The target is 50S ribosomal protein L18 from Mesangiospermae.

Target sequence: MSLAKRYVLRLFISLKYVTANVVDRQSGRVVVTASSVEKPLRDGLECGRTCNAKAAAAVGEVLAMRIKVDGLAREPIHAAAAKEIEKKGFKNRTKVWAILNALRNHGVNLHIDDDGDHRPHV

Starting nanobody, numbered sequentially along the chain: QVQLVQSGGGLVQAGGSLRLSCAASVRISRIFSMGWYRQAPGKQRELVADILRKGKGAYADSGKGRFTISRDNAKNTVYLQMNRLKPEDTAVYYCHAYLTSPGRLEAWGQGTQVTVSS

The two are predicted to dock like this:
Amino acid sequence: MSLAKRYVLRLFISLKYVTANVVDRQSGRVVVTASSVEKPLRDGLECGRTCNAKAAAAVGEVLAMRIKVDGLAREPIHAAAAKEIEKKGFKNRTKVWAILNALRNHGVNLHIDDDGDHRPHV
Amino acid sequence: QVQLVQSGGGLVQAGGSLRLSCAASVRISRIFSMGWYRQAPGKQRELVADILRKGKGAYADSGKGRFTISRDNAKNTVYLQMNRLKPEDTAVYYCHAYLTSPGRLEAWGQGTQVTVSS
């Protein structure tokens, strides 16, 4: 029996850094990750330490590529976007959107939850 | 394809008010959030206000206390009431929607000019 939401997206956004993780709830482990502090991403971000929407989009693009390489391109990946946006505050909302847009535009099967919980049988 | 149709912009004197409207071509259940960005000449586009499907409005500091965003679910329309307008509010205002359904994640309105004269 599989979980209704097996793979979930977790975002960590600070003033200087963006990290996006795919968590496999069946194992409890992070199975794919991308972060603005990784050397390949930092080199592509034009020598800056700023964590802006452009950096967030780049993190999302790298995460999407790694999702595909790891064989998860067709697996539903669930994002509790309302919770992320409310927790992150107004000035980080464009960063959340940039990550989600990058994932969707690069073929990730992204499912955005509207109320945080829409369980079929509980 | 979601279409966002804007109305309500124009020229107003400082201290005046305008109400912007944005009507979506789809049912509200397909719209995760709606809101407004603006872009002044020579500046980057910035988020002014938004409202989530079940949320209250949230505002940038520049408009807090003067701007009110509201949502009419029956009409799939979002309104931005802008009071006590200042010349620095002059910009093109763009309606934006973020979607939950498959396909494109976002839609943009055509833009409307708001000009505040002193």

Every structure and outcome described here is a computational prediction, not a laboratory measurement.

Round 1 mutates K to Y at position 54, in the binder's CDR2, where the lysine forms a salt bridge with target D115. Predicted affinity decreases, and the starting design remains the current lead. The variant cannot be placed reliably on the target, perhaps because a neutral ring cannot replace the charge pair in this setting.

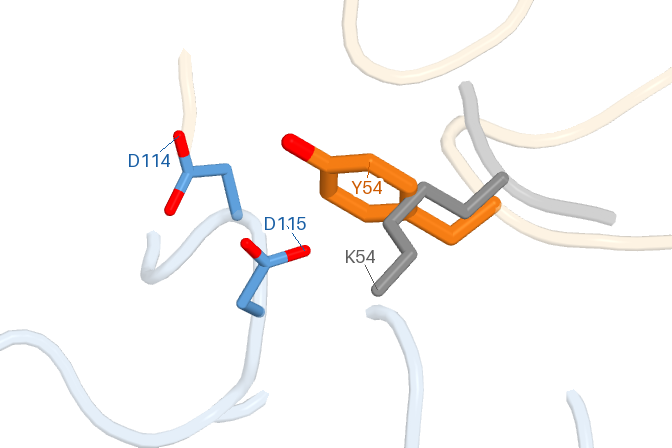
K to Y at position 54 near target D114 and D115, overlaid on the earlier pose, with the old side chain gray, the new one orange and target residues blue. Here and below, any dashes link polar atoms that lie close in one sampled model; the text follows the consensus of the predictions, so the two can differ.

Round 2 alters CDR3: Y to T at position 98, S to Q at 101, P to W at 102 and L to Q at 105. Binder Y98 packs against target W97, N101 and I112 and hydrogen-bonds to the first two, while the other residues contact target R104, with L105 also reaching target N101. The set is predicted to be severely damaging. No dependable pose emerges; losing the aromatic ring is one plausible cause among several.

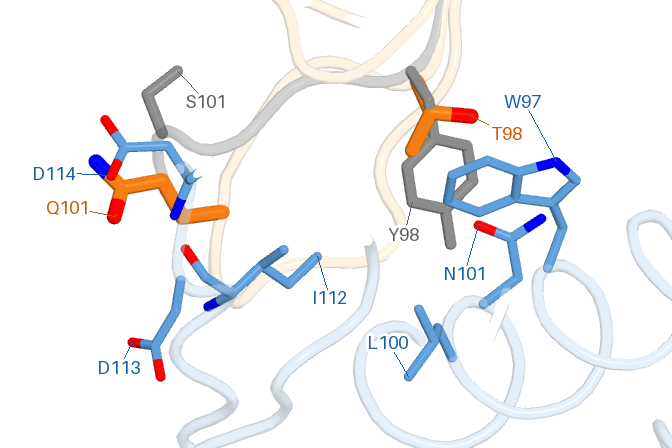
Y to T at 98 and S to Q at 101, overlaid on the earlier pose near target W97, N101 and I112.

Round 3 combines F to D at position 32, S to Y at 33, D to A at 50 and L to R at 105. In CDR1, F32 rests on target A81, A82, I85, W97 and I112, and S33 on target W97. Binder D50 pairs with target R93, and binder L105 lies against target N101 and R104. Predicted affinity decreases sharply, leaving the binding mode uncertain. A charge in a hydrophobic patch and a lost salt bridge could each contribute.

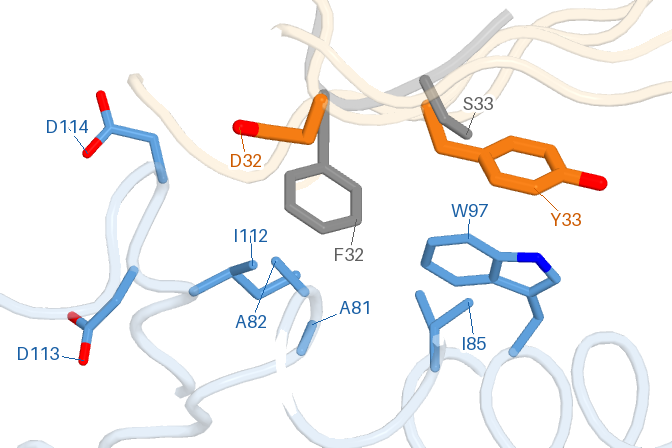
F to D at 32 and S to Y at 33, overlaid on the earlier pose near target A81, I85 and W97.

Round 4 makes a single mutation, Y to E at position 98, replacing the ring that lies on target W97, N101 and I112. It is predicted to be highly damaging. With no credible complex to inspect, the likely explanation is that glutamate gives up aromatic packing and brings a charge to a largely nonpolar surface.

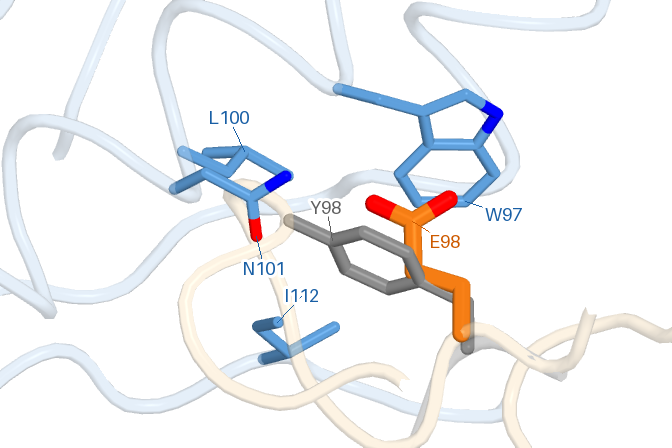
Y to E at 98, overlaid on the earlier pose beside target W97, L100, N101 and I112.

In round 5, S to N at position 33 accompanies Y to W at 59 in CDR2. The serine sits against target W97, and the tyrosine only grazes target F90. Predicted affinity decreases, and the pose is unresolved. Asparagine may crowd target W97, although its effect cannot be separated from that of the mutation at 59.

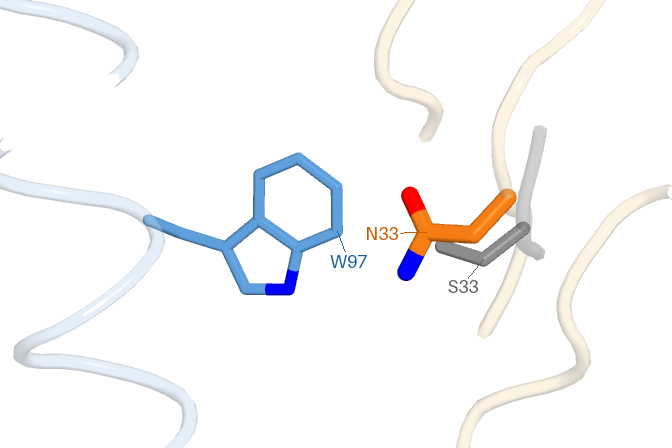
S to N at 33 beside target W97.

Round 6 introduces F to N at position 32, A to E at 58, Y to N at 59 and G to M at 103. Binder F32 covers the patch around target I85, binder A58 and Y59 meet target F90, the latter faintly, and binder G103 brushes target R104. Together the mutations are predicted to be very damaging. No trustworthy arrangement is found, possibly because polar groups now face both hydrophobic sites.

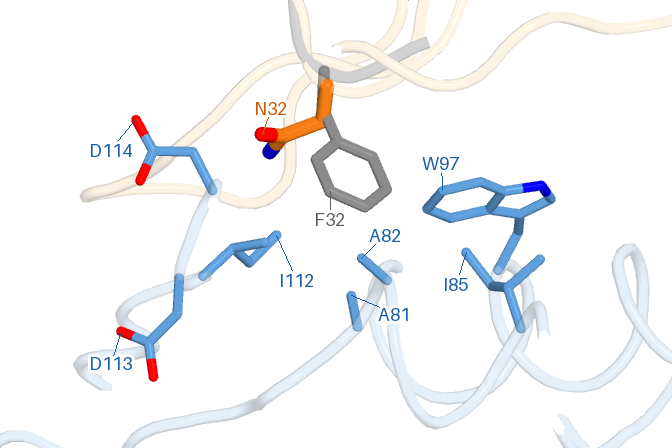
F to N at 32, overlaid on the earlier pose among target A81, A82, I85 and W97.

Round 7 changes R to E at position 104 of the binder, a CDR3 residue with no persistent target contact. The charge reversal is predicted to be tolerated, with affinity about unchanged, and the starting design is retained. The glutamate only skims the target's own R104, apparently too loosely for the opposite charges to matter.

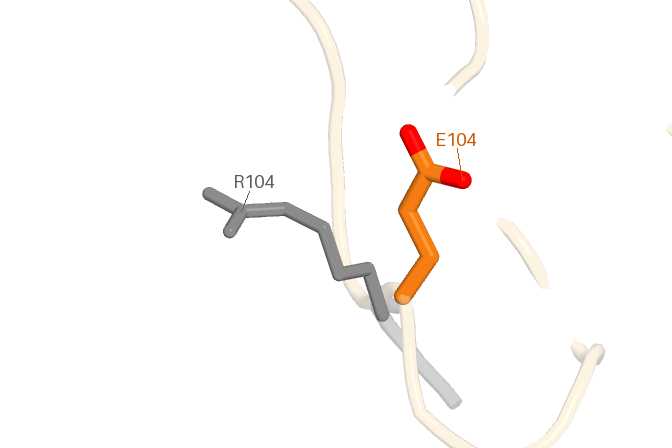
R to E at binder position 104, with no target residue close enough to be drawn.

Round 8 pairs T to K at position 100 with E to N at 106. These CDR3 residues make only glancing contact with target I112 and N101, respectively. Predicted affinity increases, and the variant becomes the current lead. Binder K100 forms a salt bridge with target D114 and hydrogen-bonds through its backbone to target R104, while binder N106 hydrogen-bonds to target N101. These polar links seem to outweigh the loss of binder R53's packing on target D114, though neither mutation is tested alone.

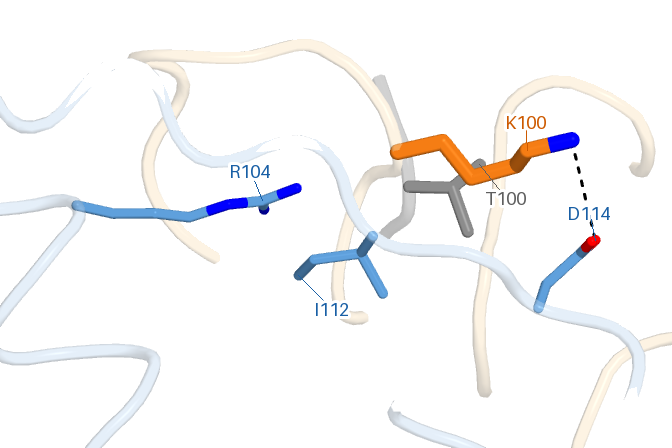
T to K at 100 with target R104, I112 and D114.

Round 9 makes K to Y at position 54, Y to F at 98, L to W at 99 and L to G at 105. In the current lead, K54 packs against target D115 and Y98 against target W97 and N101. Binder L99 lightly touches target R104 and I112, as binder L105 does target N105. The combination is predicted to be advantageous, and the whole set is carried forward.

Binder F98 now also reaches target L100, R104 and I112, suggesting that the ring settles better without its hydroxyl. The backbones of binder W99 and G105 hydrogen-bond to target R104, and binder Y54 lies on target D117 and H118. Elsewhere, binder D50 gains a hydrogen bond to target W97, and binder L52 meets target I85 and E86. Unlike in round 1, the mutation at 54 has no salt bridge to sacrifice, but its own contribution is unknown.

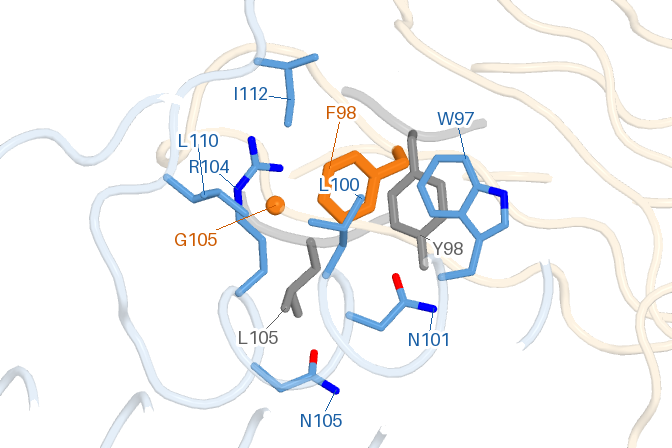
Y to F at 98 and L to G at 105 with target W97, L100, N101, R104 and I112.

Round 10 mutates F to R at position 32, where the ring contacts target A81, A82, I85, W97, I112 and D114. A large decrease in affinity is predicted, without a well-defined complex. Despite the nearby acidic residue, this site appears to need a hydrophobic side chain, consistent with the aspartate and asparagine variants.

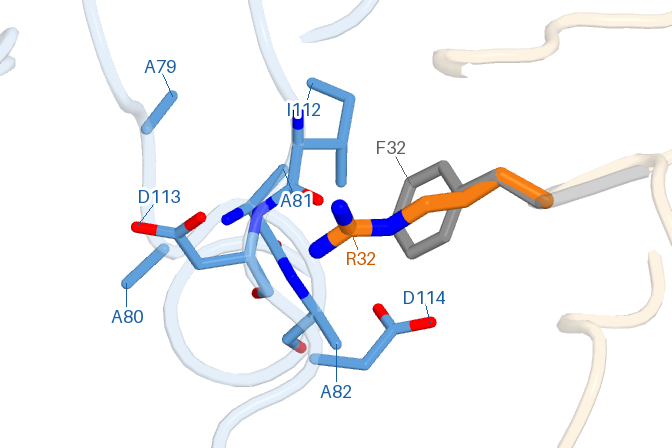
F to R at 32, overlaid on the earlier pose near target A81, A82, I112 and D114.

Round 11 changes S to G at position 33, removing the side chain that rests on target W97. This is predicted to be advantageous and gives the new current lead. The glycine hardly contacts target W97, but binder L52 and H96 now pack against it. Vacating the space probably lets these neighbours close around the tryptophan.

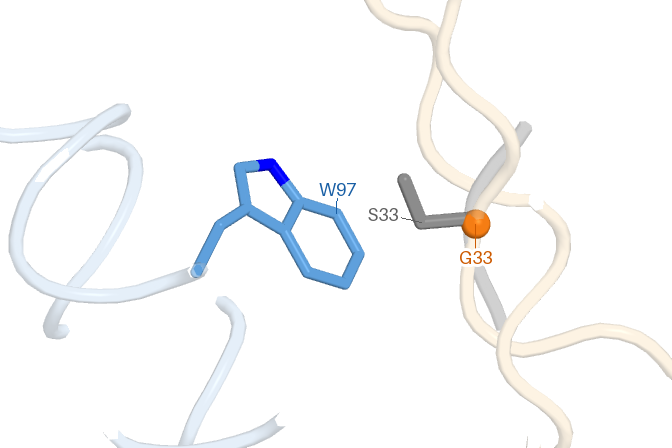
S to G at 33 beside target W97.

Round 12 applies G to V at position 33, A to D at 58, K to E at 100 and S to W at 101. Binder G33 borders target W97, A58 meets target F90 and R93, and S101 grazes target R104 and L110. Binder K100 now bridges to target D115, packs on target I112, and hydrogen-bonds through its backbone to target I112 and R104. Predicted affinity decreases steeply, and no convincing pose remains. Repulsion from the acidic target loop and renewed crowding at 33 are both candidates.

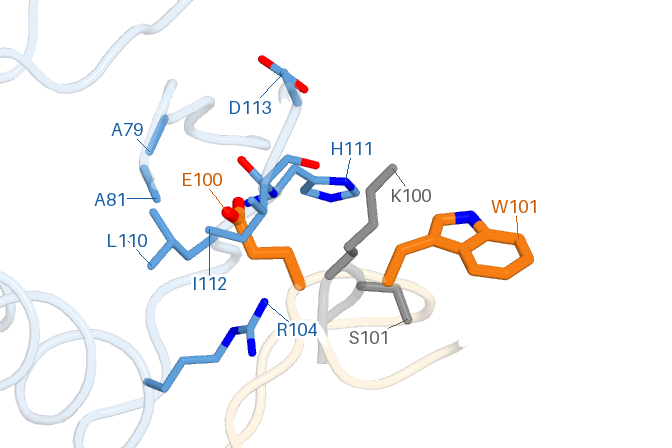
K to E at 100 and S to W at 101, overlaid on the earlier pose near target R104, L110 and I112.

Round 13 comprises D to M at position 50, R to Y at 53, Y to N at 54 and H to L at 96. Binder D50 bonds to target R93 and W97, while H96 packs on target W97 and N101 and hydrogen-bonds to the latter. Binder Y54 touches target G116, and R53 has no lasting partner. The result is predicted to be strongly damaging. Placement is unreliable, perhaps because methionine and leucine cannot reproduce those polar bonds.

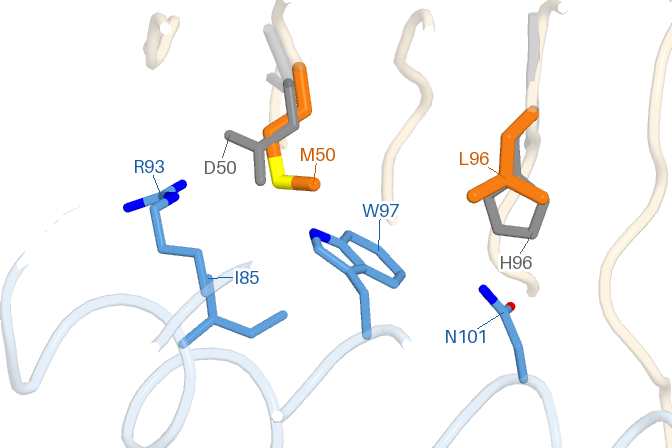
D to M at 50 and H to L at 96, overlaid on the earlier pose near target R93, W97 and N101.

Round 14 brings R to E at position 53, Y to L at 59, F to P at 98 and G to H at 105. The first two residues have little or no target contact, whereas F98 packs along the helix from target W97 to R104 and the G105 backbone bonds to target R104. Predicted affinity decreases greatly, with no secure pose. Proline removes the aromatic ring and may distort CDR3, and histidine may not fit where glycine does.

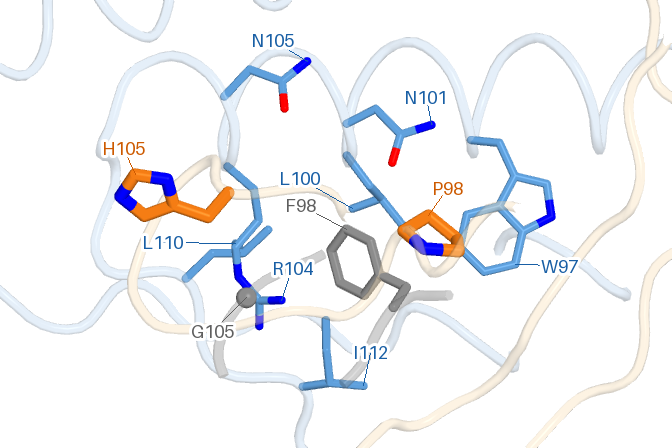
F to P at 98 and G to H at 105, overlaid on the earlier pose near target W97, N101 and R104.

Round 15 joins F to D at position 98, on that same helix, with N to Q at 106, whose amide hydrogen-bonds to target N101 and N105. The pair is predicted to be severely damaging, and its position on the target is indeterminate. Aspartate probably suits the site no better than glutamate, while the longer glutamine may misplace the amide.

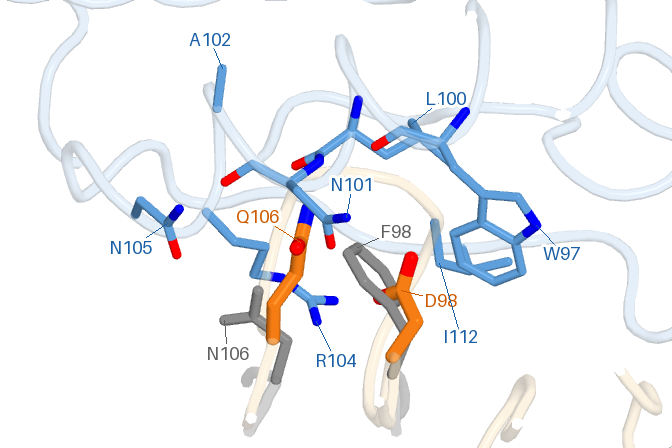
F to D at 98 and N to Q at 106, overlaid on the earlier pose near target W97, N101 and N105.

Round 16 couples D to L at position 50 with W to E at 99. The aspartate engages target R93 and W97, and the tryptophan's backbone bonds to target R104. Predicted affinity decreases substantially, and no reliable complex forms. Losing the carboxylate is a likely factor, although position 50 is never changed alone.

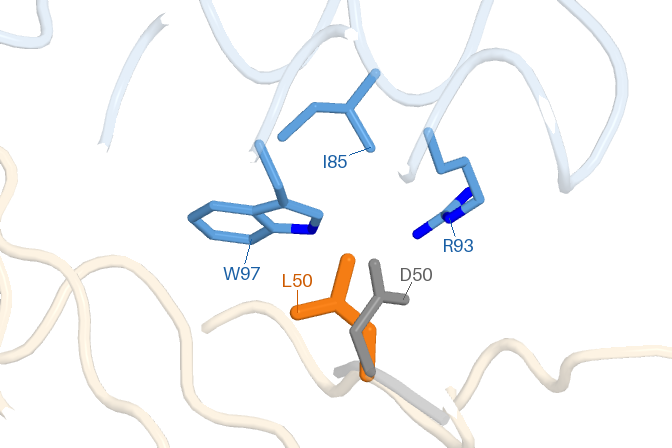
D to L at 50, overlaid on the earlier pose near target I85, R93 and W97.

The best design is the current lead from round 11, which also carries the mutations of rounds 8 and 9. Its interface is modelled with confidence, and its predicted affinity is far above that of the starting nanobody.

Final sequence: QVQLVQSGGGLVQAGGSLRLSCAASVRISRIFGMGWYRQAPGKQRELVADILRYGKGAYADSGKGRFTISRDNAKNTVYLQMNRLKPEDTAVYYCHAFWKSPGRGNAWGQGTQVTVSS

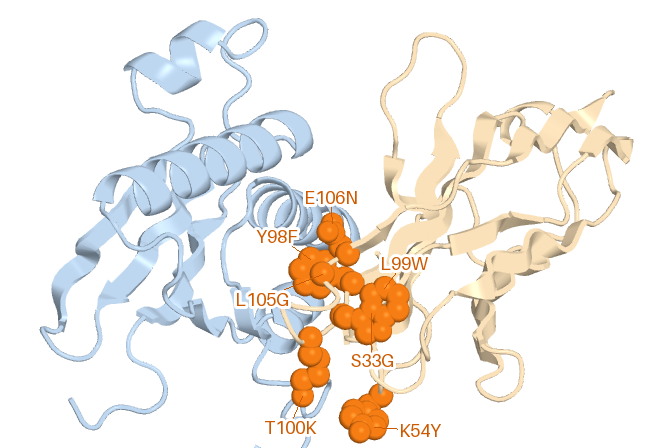
The final complex, with the target pale blue, the binder pale orange and side chains differing from the start as orange spheres.

The predictions favor a binder that encloses target W97, with aromatic rings at binder positions 32 and 98, L52 and H96 alongside, and glycine at 33 to leave room. Binder L47, A58 and A60 supply nonpolar cover for target F90. Around this core, the favored design uses an acid at 50 for target R93, a lysine at 100 for the target's D114 and D115 loop, an asparagine at 106 for target N101 and N105, and CDR3 backbone hydrogen bonds to target R104.

The predictions most directly disfavor charge in place of the rings at 32 and 98. With less certainty, since these mutations come in combinations, they also argue against larger side chains at 33, nonpolar replacements at 50 and an acid at 100.